# A minibinder for 6-carboxy-5,6,7,8-tetrahydropterin synthase

The target was bacterial 6-carboxy-5,6,7,8-tetrahydropterin synthase.

Target sequence: MAAIYTLKILTDFASAHTLRDYPGECRRMHGHNWKLEVEVTAHVLDQQGMAMDFKAIKENARNLCAQLDHRYLNDIPPFDQINPTAENLAAFFYRGLSEKLNNERARVSAITLWETERACVRYTEDQQQ

Starting binder sequence: QRSRRSAERERIRAILREMLEELIEDIRRFRENGGDGDDDDEAEELREDLKFLLSFYKYYFLQ

Computed backbone of the complex, before any changes:
């Protein structure tokens, strides 16, 4: 068995969205105060004993949140084409942050996105062969 | 994204008015029903809606 280091940061943003194909004529815009948790996993540390700088994780997460913050998500690609569900938003953050943060030592391993104080989606991807 | 701010601001202001009216009505119904059903869940939803609206109003009226 080997040690695994999982780093986590939290941030938030607020946005409005509409879920397309909602039953009936009662489609309504909804606002949510989203909470974003980013997990980065590493098996080895650098010379300073760190898996990844928390500042780098936080800054990249905040930058991606800023693209969505205080906006109507249905106007922002890809959510102009797919429903801006908690599930699709979690995947969006996972892929976007993986692209910015992943390196040979550490990678984004999970996104947890809270739609309310009581409901969330945890998104992971298969990383093994 | 050159004209995004002007058009988006107008759209969001209309949305905020509708959402505020709905929230006021939801609060009225909640108070009339004495915290109907699962009080923590309904009260928490109202608090979250209020937090959202206040945040959006600040954002669009403090610039």
């Amino acid at each position: 068995m080997a040690a695994i280091y999982t780093l986590k940061i939290l941030t938030d943003f607020a946005s409005a969205h509409t879920l397309r194909d909602y039953p009936g004529e009662c489609r309504r815009m909804h606002g949510h105060n989203w909470k974003l948790e980013v997990e980065v996993t590493a098996h080895v540390l650098d010379q300073q004993g760190m898996a990844m700088d928390f500042k780098a994780i936080k800054e990249n997460a905040r930058n991606l949140c800023a693209q969505l913050d205080h906006r109507y998500l249905n106007d922002i690609p890809p959510f102009d084409q797919i429903n801006p569900t908690a599930e699709n938003l979690a995947a969006f953050f996972y892929r976007g942050l993986s692209e910015k943060l992943n390196n040979e030592r550490a990678r984004v391993s999970a996104i947890t996105l809270w739609e309310t104080e009581r409901a969330c989606v945890r998104y992971t991807e298969d990383q093994q062969q | 994204q050159r004209s995004r701010r002007s058009a988006e601001r107008e759209r969001i202001r209309a949305i905020l008015r509708e959402m505020l009216e709905e929230l006021i009505e939801d609060i009225r119904r909640f108070r009339e029903n004495g915290g109907d059903g699962d009080d923590d869940d309904e009260a928490e939803e109202l608090r979250e809606d209020l937090k959202f609206l206040l945040s959006f109003y600040k954002y669009y009226f403090l610039q």

All structures and binding effects described here were predicted by computation, and none was measured.

## The helix flanks and the contact with target H70

Trial 1 introduced E25L+D49T into the starting binder, and predicted binding was improved. Neither position, 25 on helix 1 or 49 on helix 2, touched the target steadily before or after, but binder D26 gained a salt bridge to target R28. Removing two negative charges may have helped indirectly. This design became the running best.

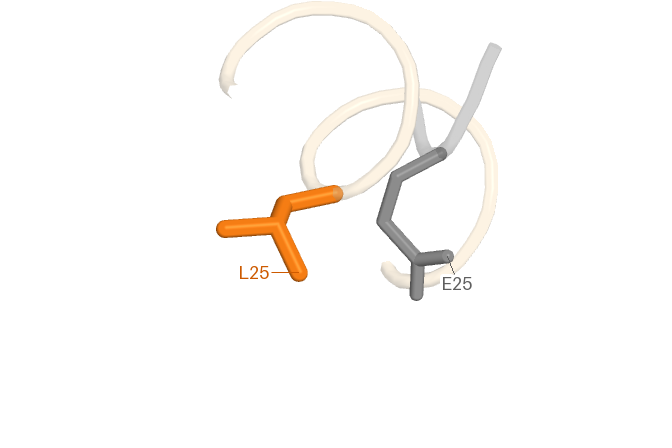
E25L, with no target residue near enough to draw; close-ups show old side chains in gray, new ones in orange and target residues in blue. Each close-up shows one of several predicted models, with close polar atoms joined by dashes; the text goes by what most predictions agree on, which may be fewer bonds.

In trial 2, E8D+Y59T sent computed binding down. Binder E8 had formed a salt bridge with target R71, and binder Y59 had packed against target H70. The variant could not be placed reliably, so its contacts were unknown. Shorter side chains may have fallen short of either partner.

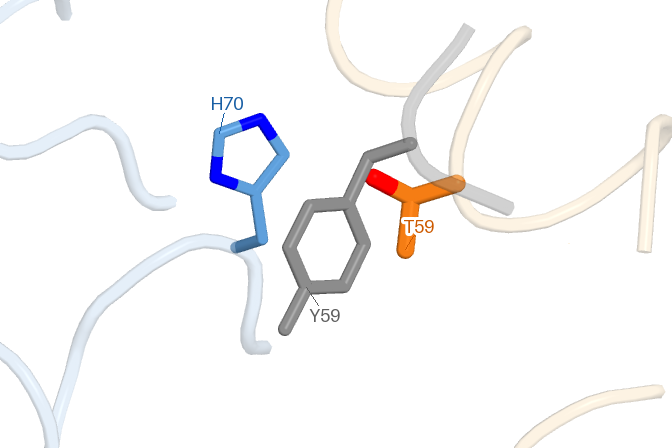
Y59T beside target H70.

Trial 3, E48L+F56H, was predicted to be severely damaging. Binder E48 had hydrogen-bonded to the backbone of target E117, despite their like charges, while binder F56 had covered target A14, S15 and H70. No dependable model of the complex emerged. Leucine cannot make side-chain hydrogen bonds and histidine is more polar than phenylalanine, so either could have been responsible.

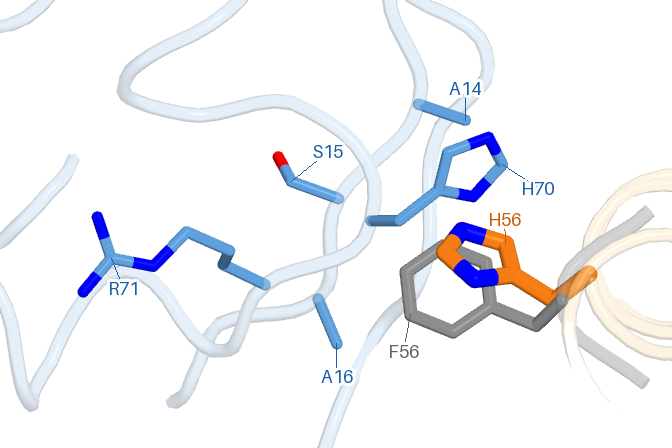
F56H with target A14, S15, A16, H70 and R71.

## The surface around target G31 and H32

With E22D+F52V in trial 4, computed binding went up. Binder D22 still packed on target R28 but traded the salt bridge for a hydrogen bond to the backbone of target M29. Binder F52 had spread over target A14, S15, A16, G31 and H32, whereas valine touched only the last two.

The smaller residue may have let the helices settle differently. Binder E18 and M19 now reached target M29, and binder E48 bonded to the backbone of target N33, although binder E8 and I12 lost contact with target R71. Both changes were carried forward.

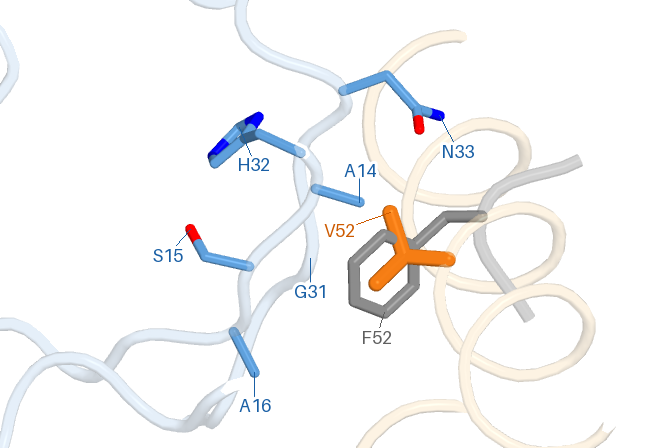
F52V with target A14, S15, A16, G31, H32 and N33.

Trial 5 tested E48Y+T49L, which was far inferior by the score. In the running best, binder E48 hydrogen-bonded to target N33, and binder T49 had come to bond with the backbone of target G31. The variant had no trustworthy placement. Two bulkier, more hydrophobic residues probably suited these polar contacts poorly.

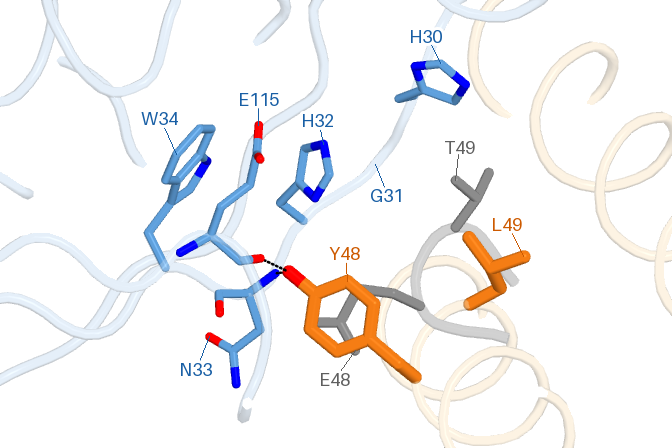
E48Y+T49L with target H30, G31, H32, N33, W34 and E115.

## Helix 1 along target R71 and M29

The changes in trial 6, E8I+L16M, were predicted to be advantageous, and they entered the running best. Neither helix 1 position held a steady target contact before or after, so the contacts did not explain the gain.

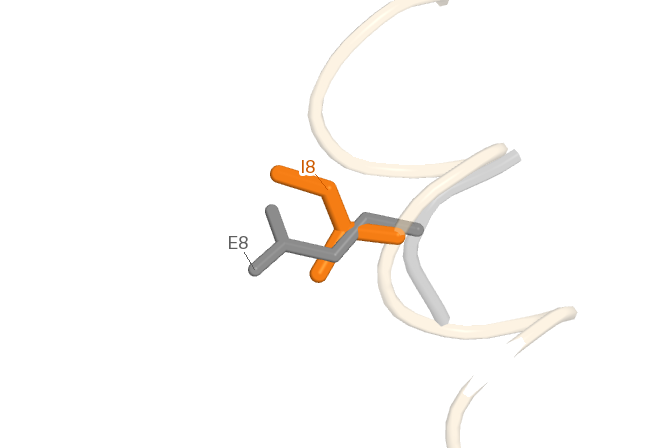
E8I, with no target residue within drawing range.

Predicted binding was reduced by M19F+L25A in trial 7. Binder M19 had packed on target A16 and M29. Phenylalanine kept M29 but exchanged A16 for target H30, and binder F56 picked up A16. Binder L25, which by then rested on target R28, lost that contact as alanine. A poorly fitting ring or the lost leucine packing could each have been the cause.

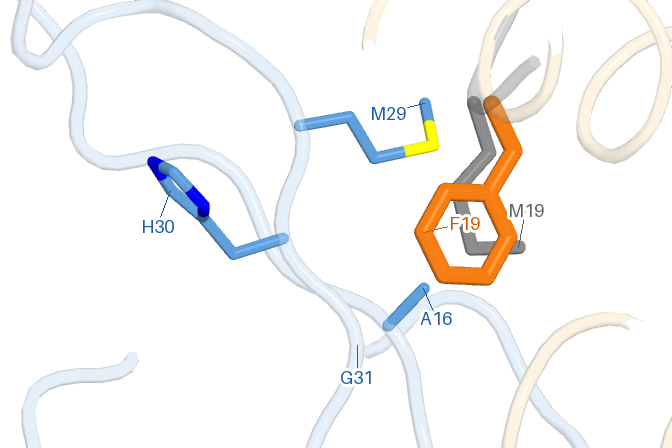
M19F with target A16, M29, H30 and G31.

Trial 8, I12M+K51S, was superior by the score and became the running best. Binder I12 had only grazed target H70, whereas methionine packed on target R71, as binder I8 now did too. Position 51 merely brushed target N33 as either lysine or serine. Binder F56 moved from target R71 to A16, and binder L25 left target R28. An arginine's hydrocarbon stem offers a surface for nonpolar packing, which plausibly favored the long, flexible methionine.

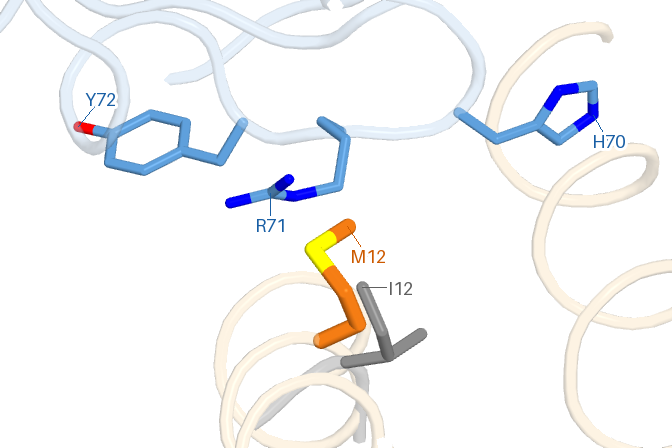
I12M with target H70, R71 and Y72.

## Polar contacts and their neighbors

In trial 9, E48Q+K58E left predicted binding essentially unchanged, and the running best was retained. Binder Q48 preserved the packing on target H32 and the bond to the backbone of target N33, and added a hydrogen bond to H32. Position 58 made no steady contact with either charge. Hydrogen bonding at position 48 thus appeared not to require a negative charge.

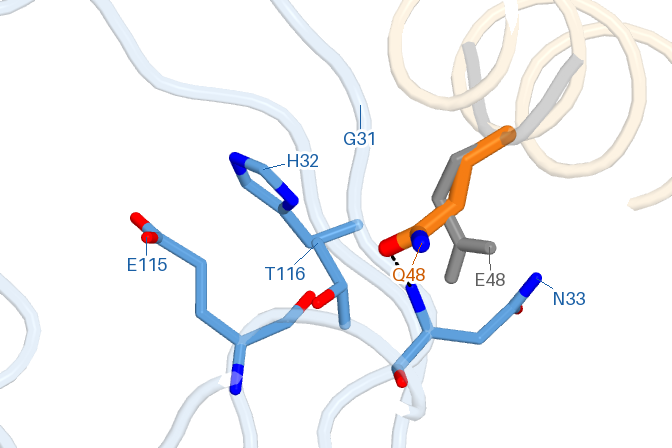
E48Q with target G31, H32, N33, E115 and T116.

Computed binding fell steeply with R11V+V52Y in trial 10. Binder R11 had formed a salt bridge with target D75, which valine cannot do, and binder V52 had sat against target G31 and H32. The new arrangement was too uncertain to interpret. Tyrosine may have crowded that surface, but phenylalanine had once fitted there, so ring size alone was a doubtful explanation.

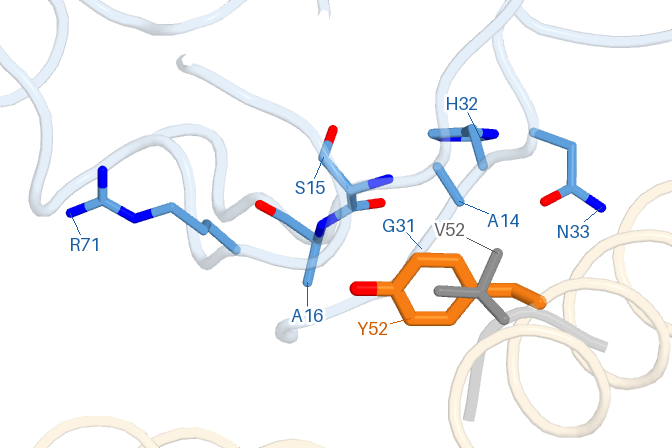
V52Y with target A14, S15, A16, G31, H32, N33 and R71.

Trial 11, D22E+E44Q, was predicted to be tolerated, without displacing the running best. Glutamate at binder position 22 made the same contacts with target R28 and M29 as aspartate, and position 44 stayed at the fringe near target E117. This near equivalence suggested that F52V had mattered more than E22D in trial 4, although neither was tested alone.

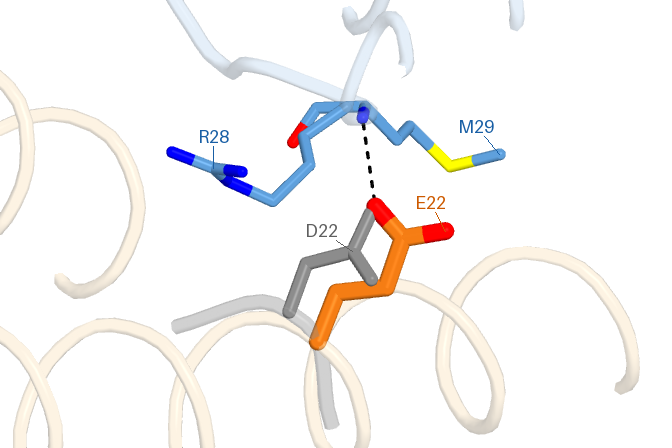
D22E beside target R28 and M29.

M12Q+D26F, in trial 12, greatly reduced predicted binding. Binder Q12 only skimmed target H70, and both it and binder I8 were now off target R71. Binder F26 gave up the aspartate's salt bridge to target R28 and found no steady partner, while binder M19 lost target A16. Helix 1 had thus lost contacts at both ends, and the cost could not be assigned to one change.

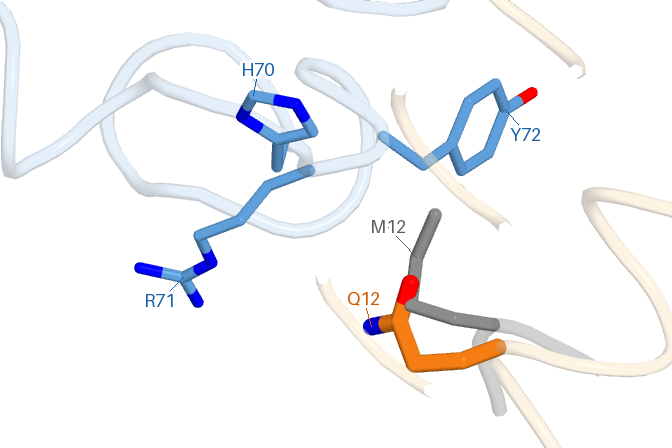
M12Q with target H70, R71 and Y72.

Trial 13 combined S6E+E48Q, and computed binding stayed about level, so neither change was kept. Binder position 6 remained out of steady contact. Binder Q48 again bonded to target H32 and the backbone of target N33, and also reached the backbone of target E115. The extra hydrogen bonds brought no evident benefit.

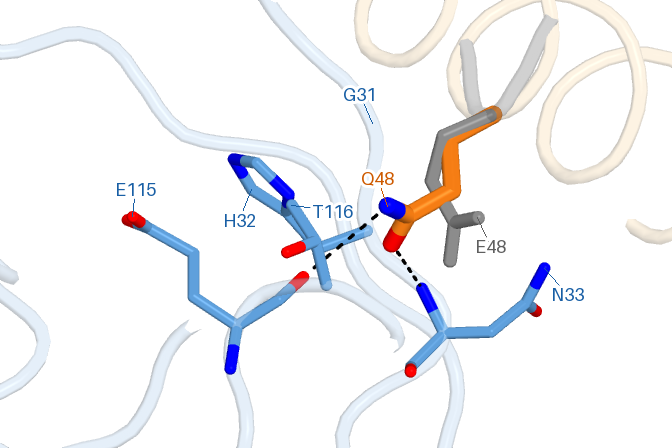
E48Q among target G31, H32, N33, E115 and T116.

## The patches at target N33 and A16

Trial 14, I15L+E48I, was much inferior by the score. Binder L15 packed on target M29 and Y72 just as isoleucine had. Binder I48 still touched target H32 but lost the bond to the backbone of target N33, and binder L25 replaced D26 in packing on target R28. The lost hydrogen bond was the likelier cause, since leucine and tyrosine at position 48 had also accompanied large losses, whereas glutamine had not.

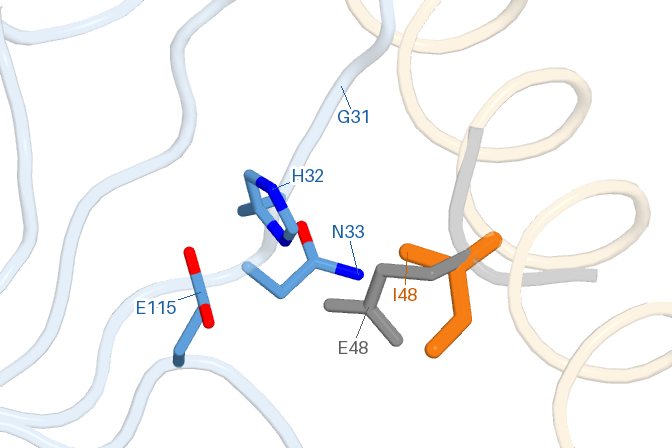
E48I with target G31, H32, N33 and E115.

In trial 15, R11K+F56Y was predicted to be highly damaging. Binder K11 kept the salt bridge to target D75. Binder Y56 still packed on target S15 and H70, reached A14, and hydrogen-bonded to the backbones of A16 and R71. However, binder I8 lost its packing on target R71, and binder L25 replaced D26 against target R28. Accommodating the hydroxyl may have shifted the binder, although lysine could also have been a poor substitute for arginine.

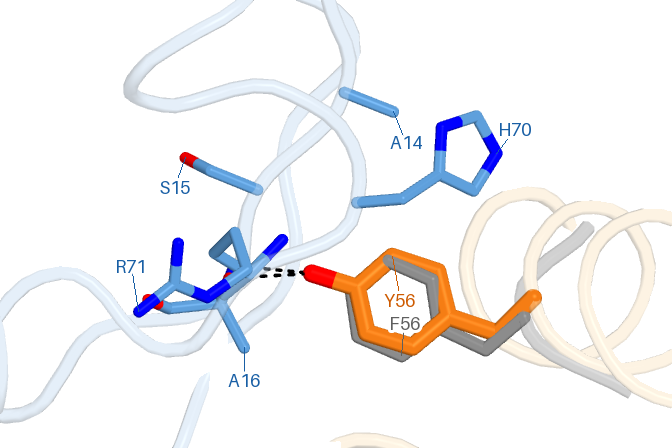
F56Y with target A14, S15, A16, H70 and R71.

Computed binding went down with I8V+M19Q in trial 16. Binder V8 still packed on target R71. Binder Q19 kept target M29 but lost A16, and binder E18 slipped off M29; small contacts gained elsewhere did not compensate. Both glutamine and phenylalanine at position 19 had lost A16, suggesting that methionine's flexible, nonpolar chain suited that gap.

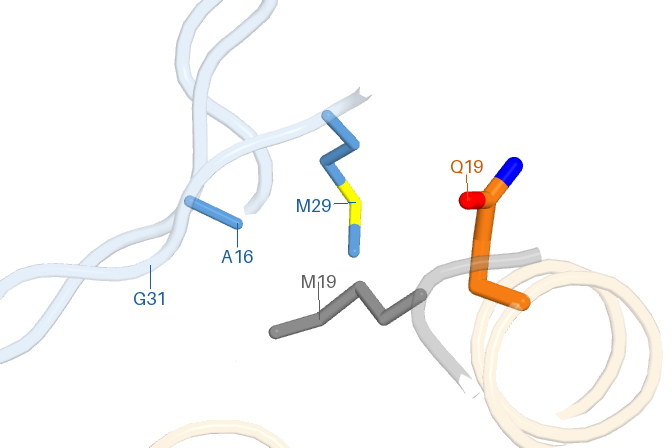
M19Q with target A16, M29 and G31.

## The interface as a whole

The best design was that of trial 8, carrying E8I+I12M+L16M+E22D+E25L+D49T+K51S+F52V. It was far superior to the starting binder by the score, and its interface was modelled with confidence.

Final binder sequence: QRSRRSAIRERMRAIMREMLEDLILDIRRFRENGGDGDDDDEAEELRETLSVLLSFYKYYFLQ

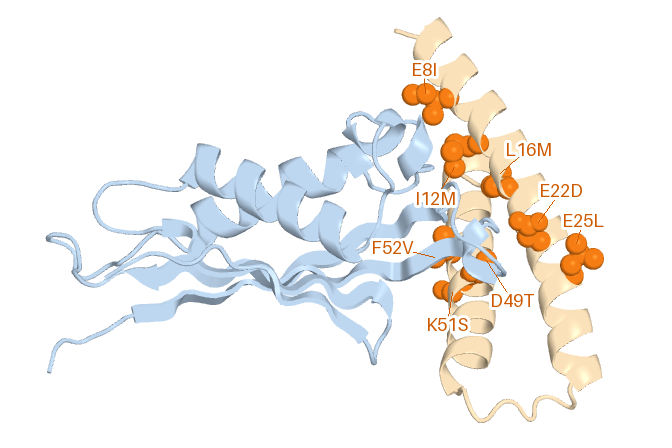
The final complex, with the target in pale blue, the binder in pale orange and side chains that differ from the start as orange spheres.

Because changes came in pairs, the preferences at individual positions remained inferences. On binder helix 1, the predictions favored nonpolar I8 and M12 against target R71, I15 against target M29 and Y72, and M19 between target A16 and M29. Charged residues flanked this strip, with binder R11 pairing with target D75 and binder D26 with target R28. Either acid served at binder position 22.

On binder helix 2, they favored glutamate or glutamine at 48 and threonine at 49, which bonded to the backbones of target N33 and G31, respectively. A compact valine at 52 suited target G31 and H32, and phenylalanine at 56 suited target S15, A16 and H70. Binder S55, Y59 and Y60 completed the contacts around target H70.

The predictions argued against hydrophobic or aromatic replacements at binder position 48, more polar rings at 56, glutamine at 12 or 19, and removal of the salt bridges at 11 and 26. They favored complementary packing and well-placed polar groups over simply adding contacts.